The target is a carboxypeptidase-like regulatory domain-containing protein from Psychroserpens sp.

Target sequence: MNLDAQNTASKSANNVQESLLKGIVADENGPLLGVNILLKGTTTGTFTDEKGAFTFPKALKQGDVLVFSFVGYDTKEIKLVGNLTMLKVEMTSDLNEILGTVDTNTPYKSKRSKRRN

Starting binder, a nanobody numbered sequentially along its chain: EVQLVESGGGLVQAGGSLRLSCAASGFTSSILNTYWYRQAPGKEREWVAAINRFGVTHYADSVKGRFTISRDNSKNTVYLQMNSLKPEDTAVYYCNVGALDRSGRPRSYWGQGTQVTVSS

Predicted complex (target, then binder):
Amino acid sequence: MNLDAQNTASKSANNVQESLLKGIVADENGPLLGVNILLKGTTTGTFTDEKGAFTFPKALKQGDVLVFSFVGYDTKEIKLVGNLTMLKVEMTSDLNEILGTVDTNTPYKSKRSKRRN
Amino acid sequence: EVQLVESGGGLVQAGGSLRLSCAASGFTSSILNTYWYRQAPGKEREWVAAINRFGVTHYADSVKGRFTISRDNSKNTVYLQMNSLKPEDTAVYYCNVGALDRSGRPRSYWGQGTQVTVSS
């Protein structure tokens, strides 16, 4: 909690909340809606929007581990290294658990599948 | 053992409102995401809205500003408040839940659906 008066006096340059990690999660067919992203060992997390995009709601540090979970995909853990401001994650699907056997028009896929109509 | 029951569907005139409920039971571990989907006759099922365990929400462009997804953890129930309804919103609405099974593996569960009919 940054209740210090000094922190509020320098709004633009010292607002460290503005440096939150952003990212994109996708598979080979495009961005993934609804990928759950958890800071391991905590109750803090978010999930991707329809463009596969997320902004993590808490400042992260080197060594933190993000857990990416999505139905029909292998869970992926990523340990943060360096000063990352943008993370690109590719998930590997388990094709045997995806809705239907070869239906590429499933509703939980990206809007690209929908546009084939 | 796991059950999802949608309710709150019905017939409503254009411009009206409905609130759908998705009541979950039989889950032994945390629900990760809850989604609403809809399917009109002869059409592909399409995503409408989502809320995750942290309360983050997302909406399809076609419903933004009109629909609100929310959750009551004490009742293990997710709601879809649908305002300013249009005939194009006519569909069977399905609740879909992503949750971990006993082995910690993400699984998908579907409800039976509830019919929403919007007359002009």

All structures and effects of mutations described here were inferred from computed predictions, not measured.

## Design 1: N52T and Y59A

The CDR2 mutations N52T and Y59A gave a large predicted loss of affinity. Binder N52 had hydrogen-bonded to the backbone of target T46 and packed against target F47, whereas binder Y59 had only grazed target E50. The mutant could not be placed reliably on the target. Threonine may be too short to replace the asparagine's bond, but the paired mutations left the cause open.

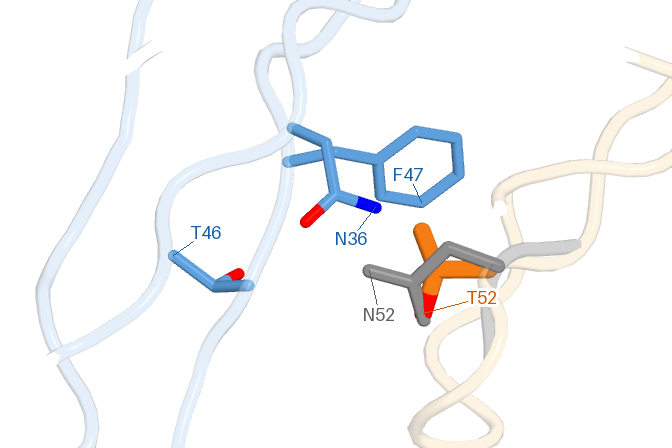
N52T is overlaid on the earlier pose near target N36, T46 and F47, with the old side chain gray, the new one orange and target residues blue. Throughout, dashed lines are the polar contacts of just the one model drawn; some don't hold up in repeat predictions, and the text doesn't count them.

## Design 2: G98T

With G98T in CDR3, predicted affinity was much higher. Glycine had scarcely reached target V71, but threonine packed against it. The pose shifted, and binder Y35 gained packing with target L33. Adding a small, branched side chain probably filled space beside the hydrophobic valine. This design became the running best.

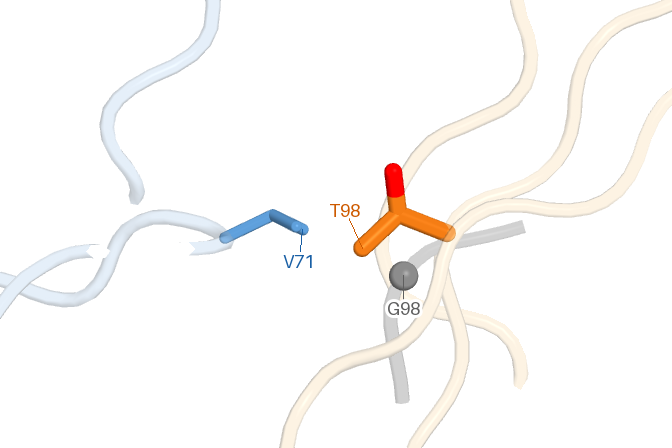
G98T is shown beside target V71.

## Design 3: N33A

N33A in CDR1 was expected to reduce affinity sharply. The asparagine had hydrogen-bonded to target N36 and the backbone of target G34 while packing against target F47. Alanine, which has no polar side-chain group, kept only a faint touch on F47. As the binder shifted, its Y35 reached F47 but its T98 lost target V71. The missing hydrogen bonds were the likeliest cause.

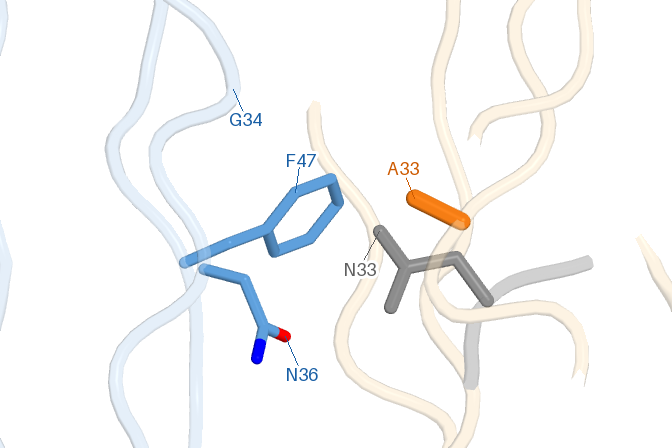
N33A is shown with target G34, N36 and F47.

## Design 4: H58K

H58K in CDR2 brought a large predicted loss. Histidine had hydrogen-bonded to the backbone of target F47 and packed against both F47 and target D49. Lysine kept only the F47 packing, and despite its positive charge it formed no salt bridge with D49. In the altered pose, binder Y35 traded its packing on target L33 for a bond to the target G34 backbone. A flexible chain apparently substituted poorly for the compact polar ring.

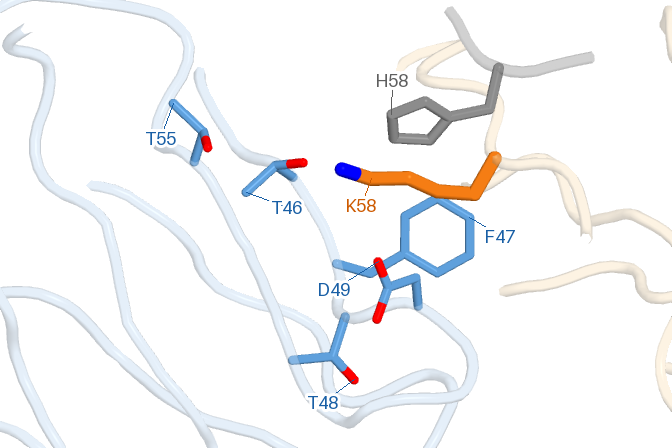
H58K is shown near target F47, T48 and D49.

## Design 5: N33W and F54S

Predicted affinity was far lower with N33W in CDR1 and F54S in CDR2. Binder N33 had supplied hydrogen bonds to target G34 and N36, and binder F54 had lain across target L38, T43, T44 and G45. No dependable arrangement emerged for the mutant. Tryptophan could have crowded a polar site, and serine offered little packing surface, so either might have been responsible.

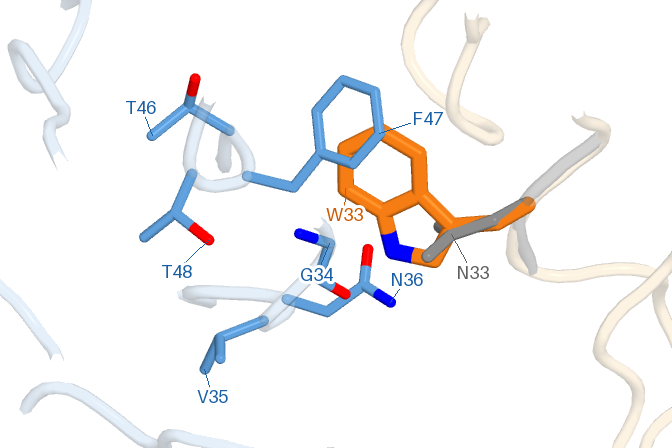
N33W is overlaid on the earlier pose near target G34, N36 and F47.

## Design 6: Y35W and F54L

Combining Y35W in CDR1 with F54L was expected to reduce affinity greatly. Binder Y35 had rested against target L33 and G34, and binder F54 against the patch around target L38. The mutant's position on the target was uncertain. Both mutations kept hydrophobic character while changing size and shape, which suggested that at least one site needed a closer fit.

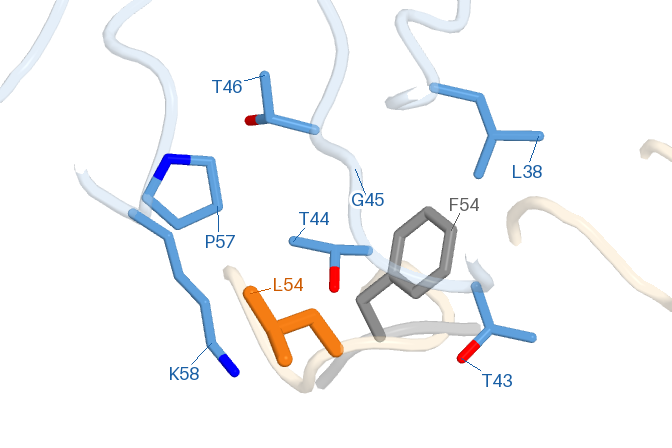
F54L is shown with target L38, T43, T44 and G45.

## Design 7: T57G

T57G in CDR2 produced a large predicted loss. Threonine had only brushed target F47, glycine made no consistent contact, and the pose moved. So small a contact did not explain the result. Glycine may have loosened the backbone between binder V56 and H58, both of which packed against F47.

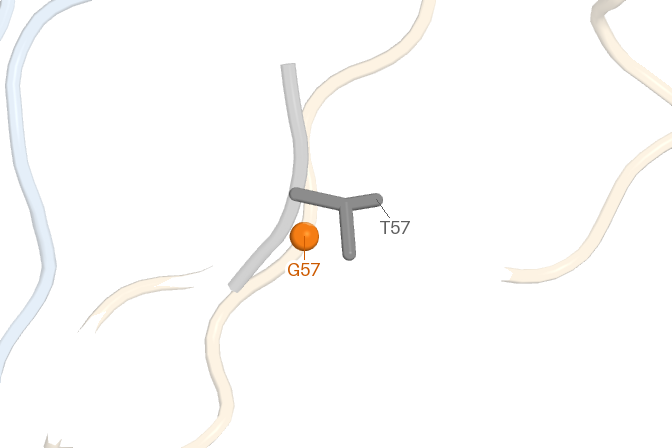
T57G is shown with no target residue close enough to be drawn.

## Design 8: F54V and V56N

For F54V with V56N, both in CDR2, predicted affinity was much lower. Binder F54 had covered target L38 and T43 through G45, while binder V56 had packed against target T46 and F47. The modelled complex became unreliable. Shrinking one nonpolar side chain and making the other polar plausibly weakened this stretch of packing, though their effects could not be separated.

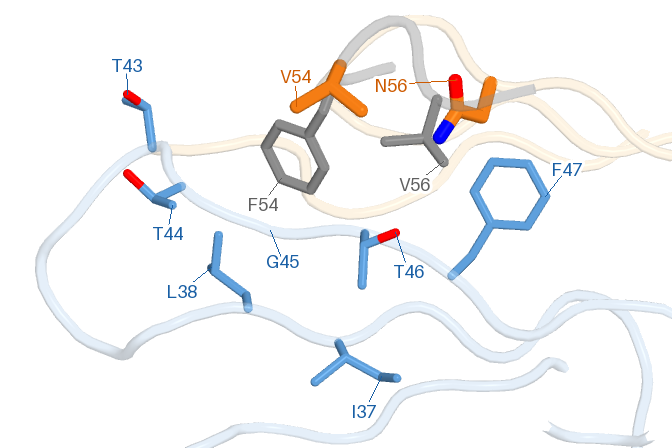
F54V and V56N are shown near target L38, T43, T44, G45, T46 and F47.

## Design 9: H58T

The mutation H58T was expected to reduce affinity substantially. Threonine still packed against target F47 in a shifted pose, but lost the histidine's backbone hydrogen bond and its contact with target D49. Lysine had lost the same interactions, suggesting that the position depended on histidine's particular reach and bonding geometry.

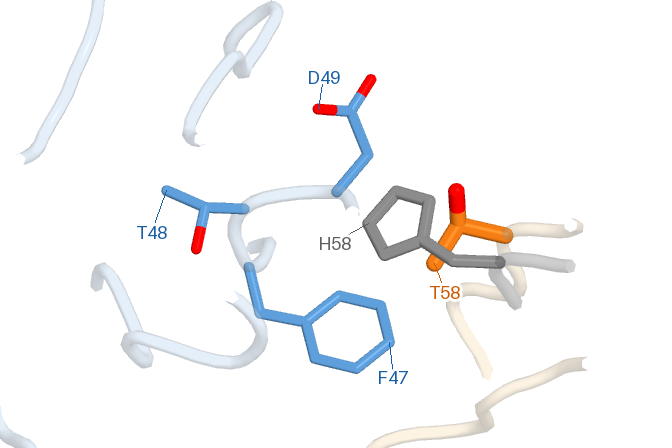
H58T is shown with target F47, T48 and D49.

## Design 10: F54M

F54M alone caused a large predicted loss. Phenylalanine had spanned target L38, T43, T44 and G45, and with methionine the binder found no well-defined placement. Because methionine is also large and hydrophobic, the flat, rigid ring probably mattered. That reading also fitted the serine, leucine and valine variants, although each of those had carried a second mutation.

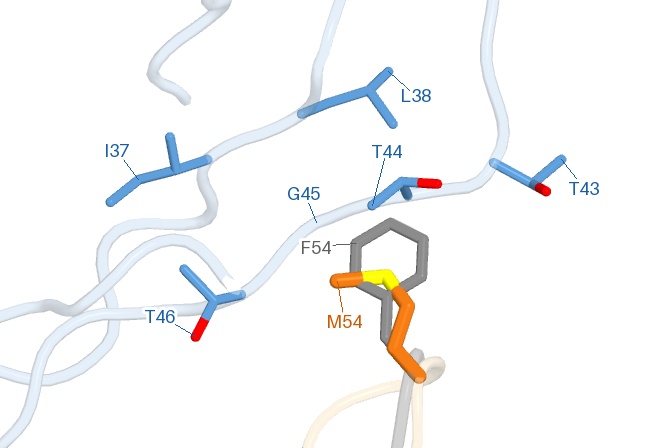
F54M is overlaid on the earlier pose near target L38, T43, T44 and G45.

## Design 11: P106L

P106L in CDR3 gave a predicted gain in affinity. Proline had packed against target V71, while leucine, with an adjustment of the pose, reached target S69 and F70 as well. The longer nonpolar side chain seemed to cover this largely hydrophobic patch more fully. The design became the running best, carrying G98T and P106L.

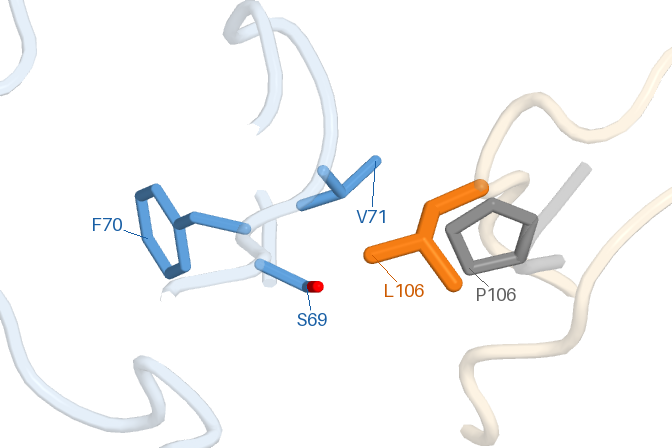
P106L is shown against target S69, F70 and V71.

## Design 12: N96S

N96S in CDR3 left predicted affinity essentially unchanged. Neither asparagine nor serine made a lasting contact with the target, so exchanging these small polar residues had little to alter at the interface. The mutation was not carried forward.

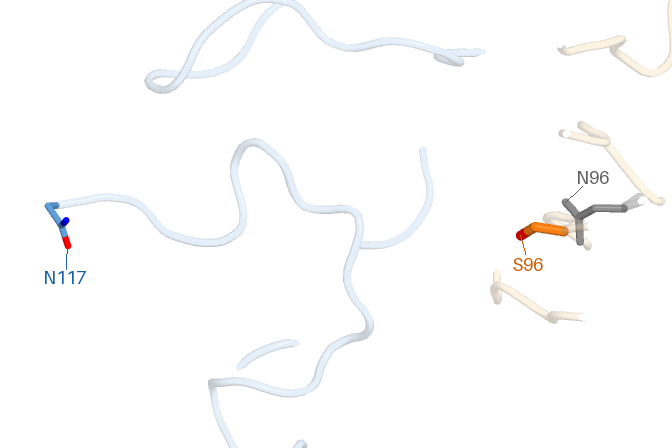
N96S is shown with target N117.

## Design 13: V56E

Predicted affinity was far lower after V56E. Valine had packed against target T46 and F47, but glutamate kept only T46. The binder shifted, separating its Y35 from target L33 and its F54 from target L38. A charged group was probably ill suited to the space beside the F47 ring. The earlier design containing V56N was consistent with this preference for a nonpolar residue.

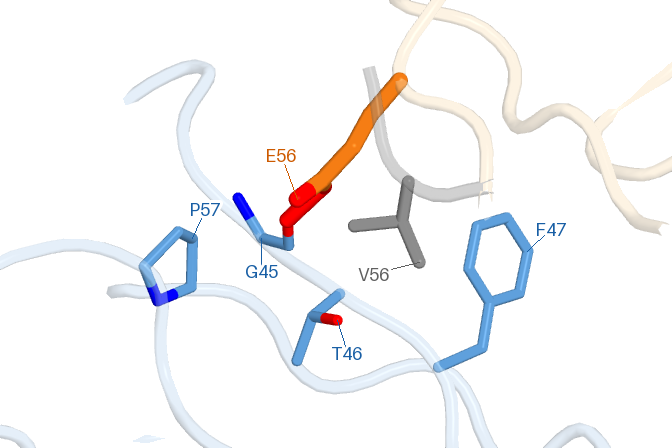
V56E is shown near target G45, T46 and F47.

## Design 14: N52W and N96Y

Together, N52W and N96Y led to a large predicted loss. In the running best, binder N52 had hydrogen-bonded to target N36 and packed against target F47, while binder N96 had no stable contact. The mutant could not be positioned with any certainty. Tryptophan may have been too bulky for the asparagine's site, but an effect of the added tyrosine could not be excluded.

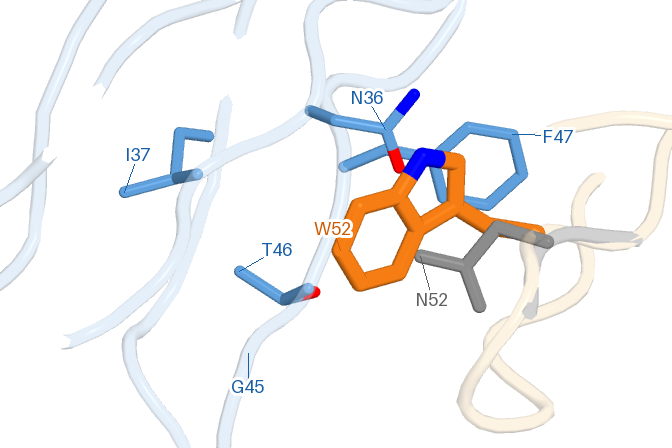
N52W is overlaid on the earlier pose near target N36, T46 and F47.

## Design 15: L32Y and R53L

L32Y in CDR1 and R53L in CDR2 were expected to enhance affinity. Tyrosine packed against target N36, as leucine had before it. At binder position 53, arginine had made no steady contact, and leucine just reached N36. The pose shifted, and binder F54 extended its packing to target T46. Better seating of that ring may have helped, but neither mutation could be credited alone. Both were kept in the new running best.

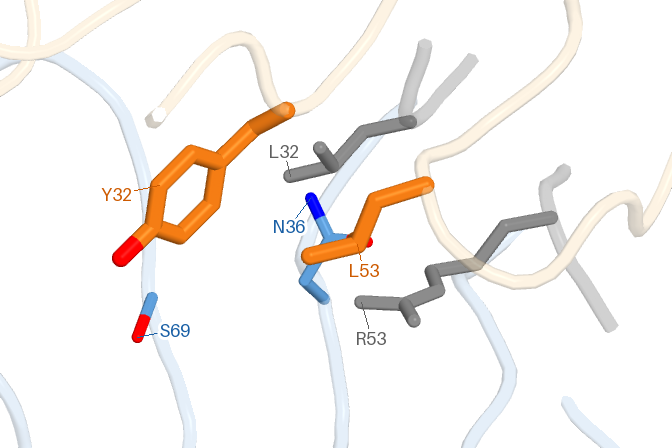
L32Y and R53L are shown with target N36 and S69.

## Design 16: N33G

With N33G, predicted affinity was lower. Glycine lost the asparagine's hydrogen bonds to target G34 and N36 and its packing against target F47. In the shifted pose, binder Y35 left target L33, bonded to the G34 backbone and packed against G34 and F47. This may have partly compensated, but as with alanine, removing the amide appeared costly. The running best was retained.

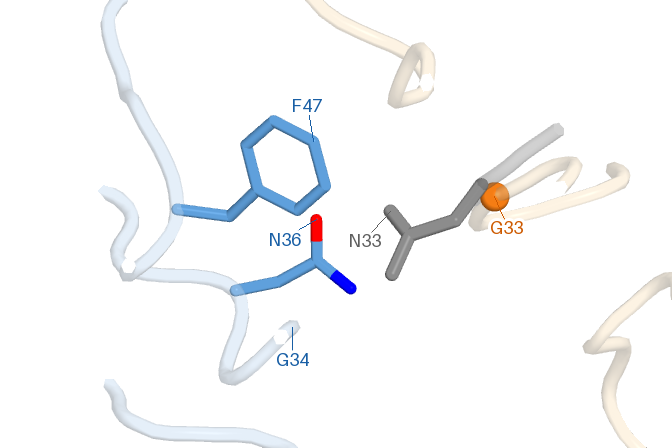
N33G is shown with target G34, N36 and F47.

## What the target wants from a binder

Design 15 was the best overall. It carried L32Y, R53L, G98T and P106L, with a confidently modelled interface and much higher predicted affinity than the starting nanobody.

Final sequence: EVQLVESGGGLVQAGGSLRLSCAASGFTSSIYNTYWYRQAPGKEREWVAAINLFGVTHYADSVKGRFTISRDNSKNTVYLQMNSLKPEDTAVYYCNVTALDRSGRLRSYWGQGTQVTVSS

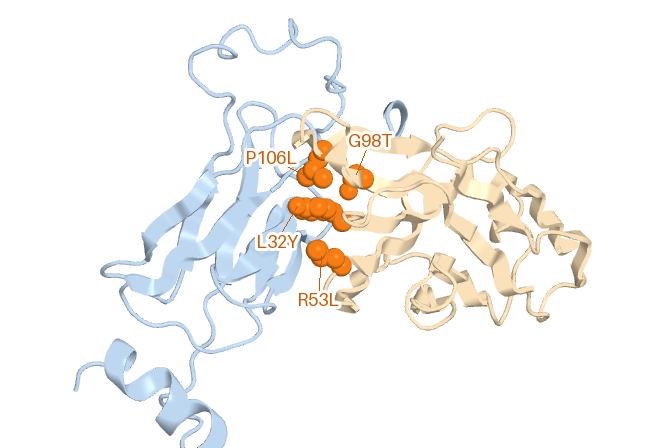
The final complex is shown with the target pale blue, the binder pale orange and the side chains that differ from the start as orange spheres.

The predictions favored a close fit around target F47 and its neighboring strands. Binder N33 and H58 supplied both packing and hydrogen bonds, V56 provided a small nonpolar surface, and F54 laid an aromatic ring across target L38 and T43 through T46. Binder N52 also bonded to this region, though it was only mutated in combination.

At the patch around target V71, the predictions favored added packing from threonine at binder position 98 and leucine at 106. Tyrosine at 32 and leucine at 53, both near target N36, were favored as a pair. Binder Y35 and W47 against target L33, and a salt bridge from binder R105 to target E97, also contributed contacts, but none was tested alone.

The predictions argued against removing the amide at binder position 33, replacing the rings at 54 and 58, putting a negative charge at 56 or introducing glycine at 57.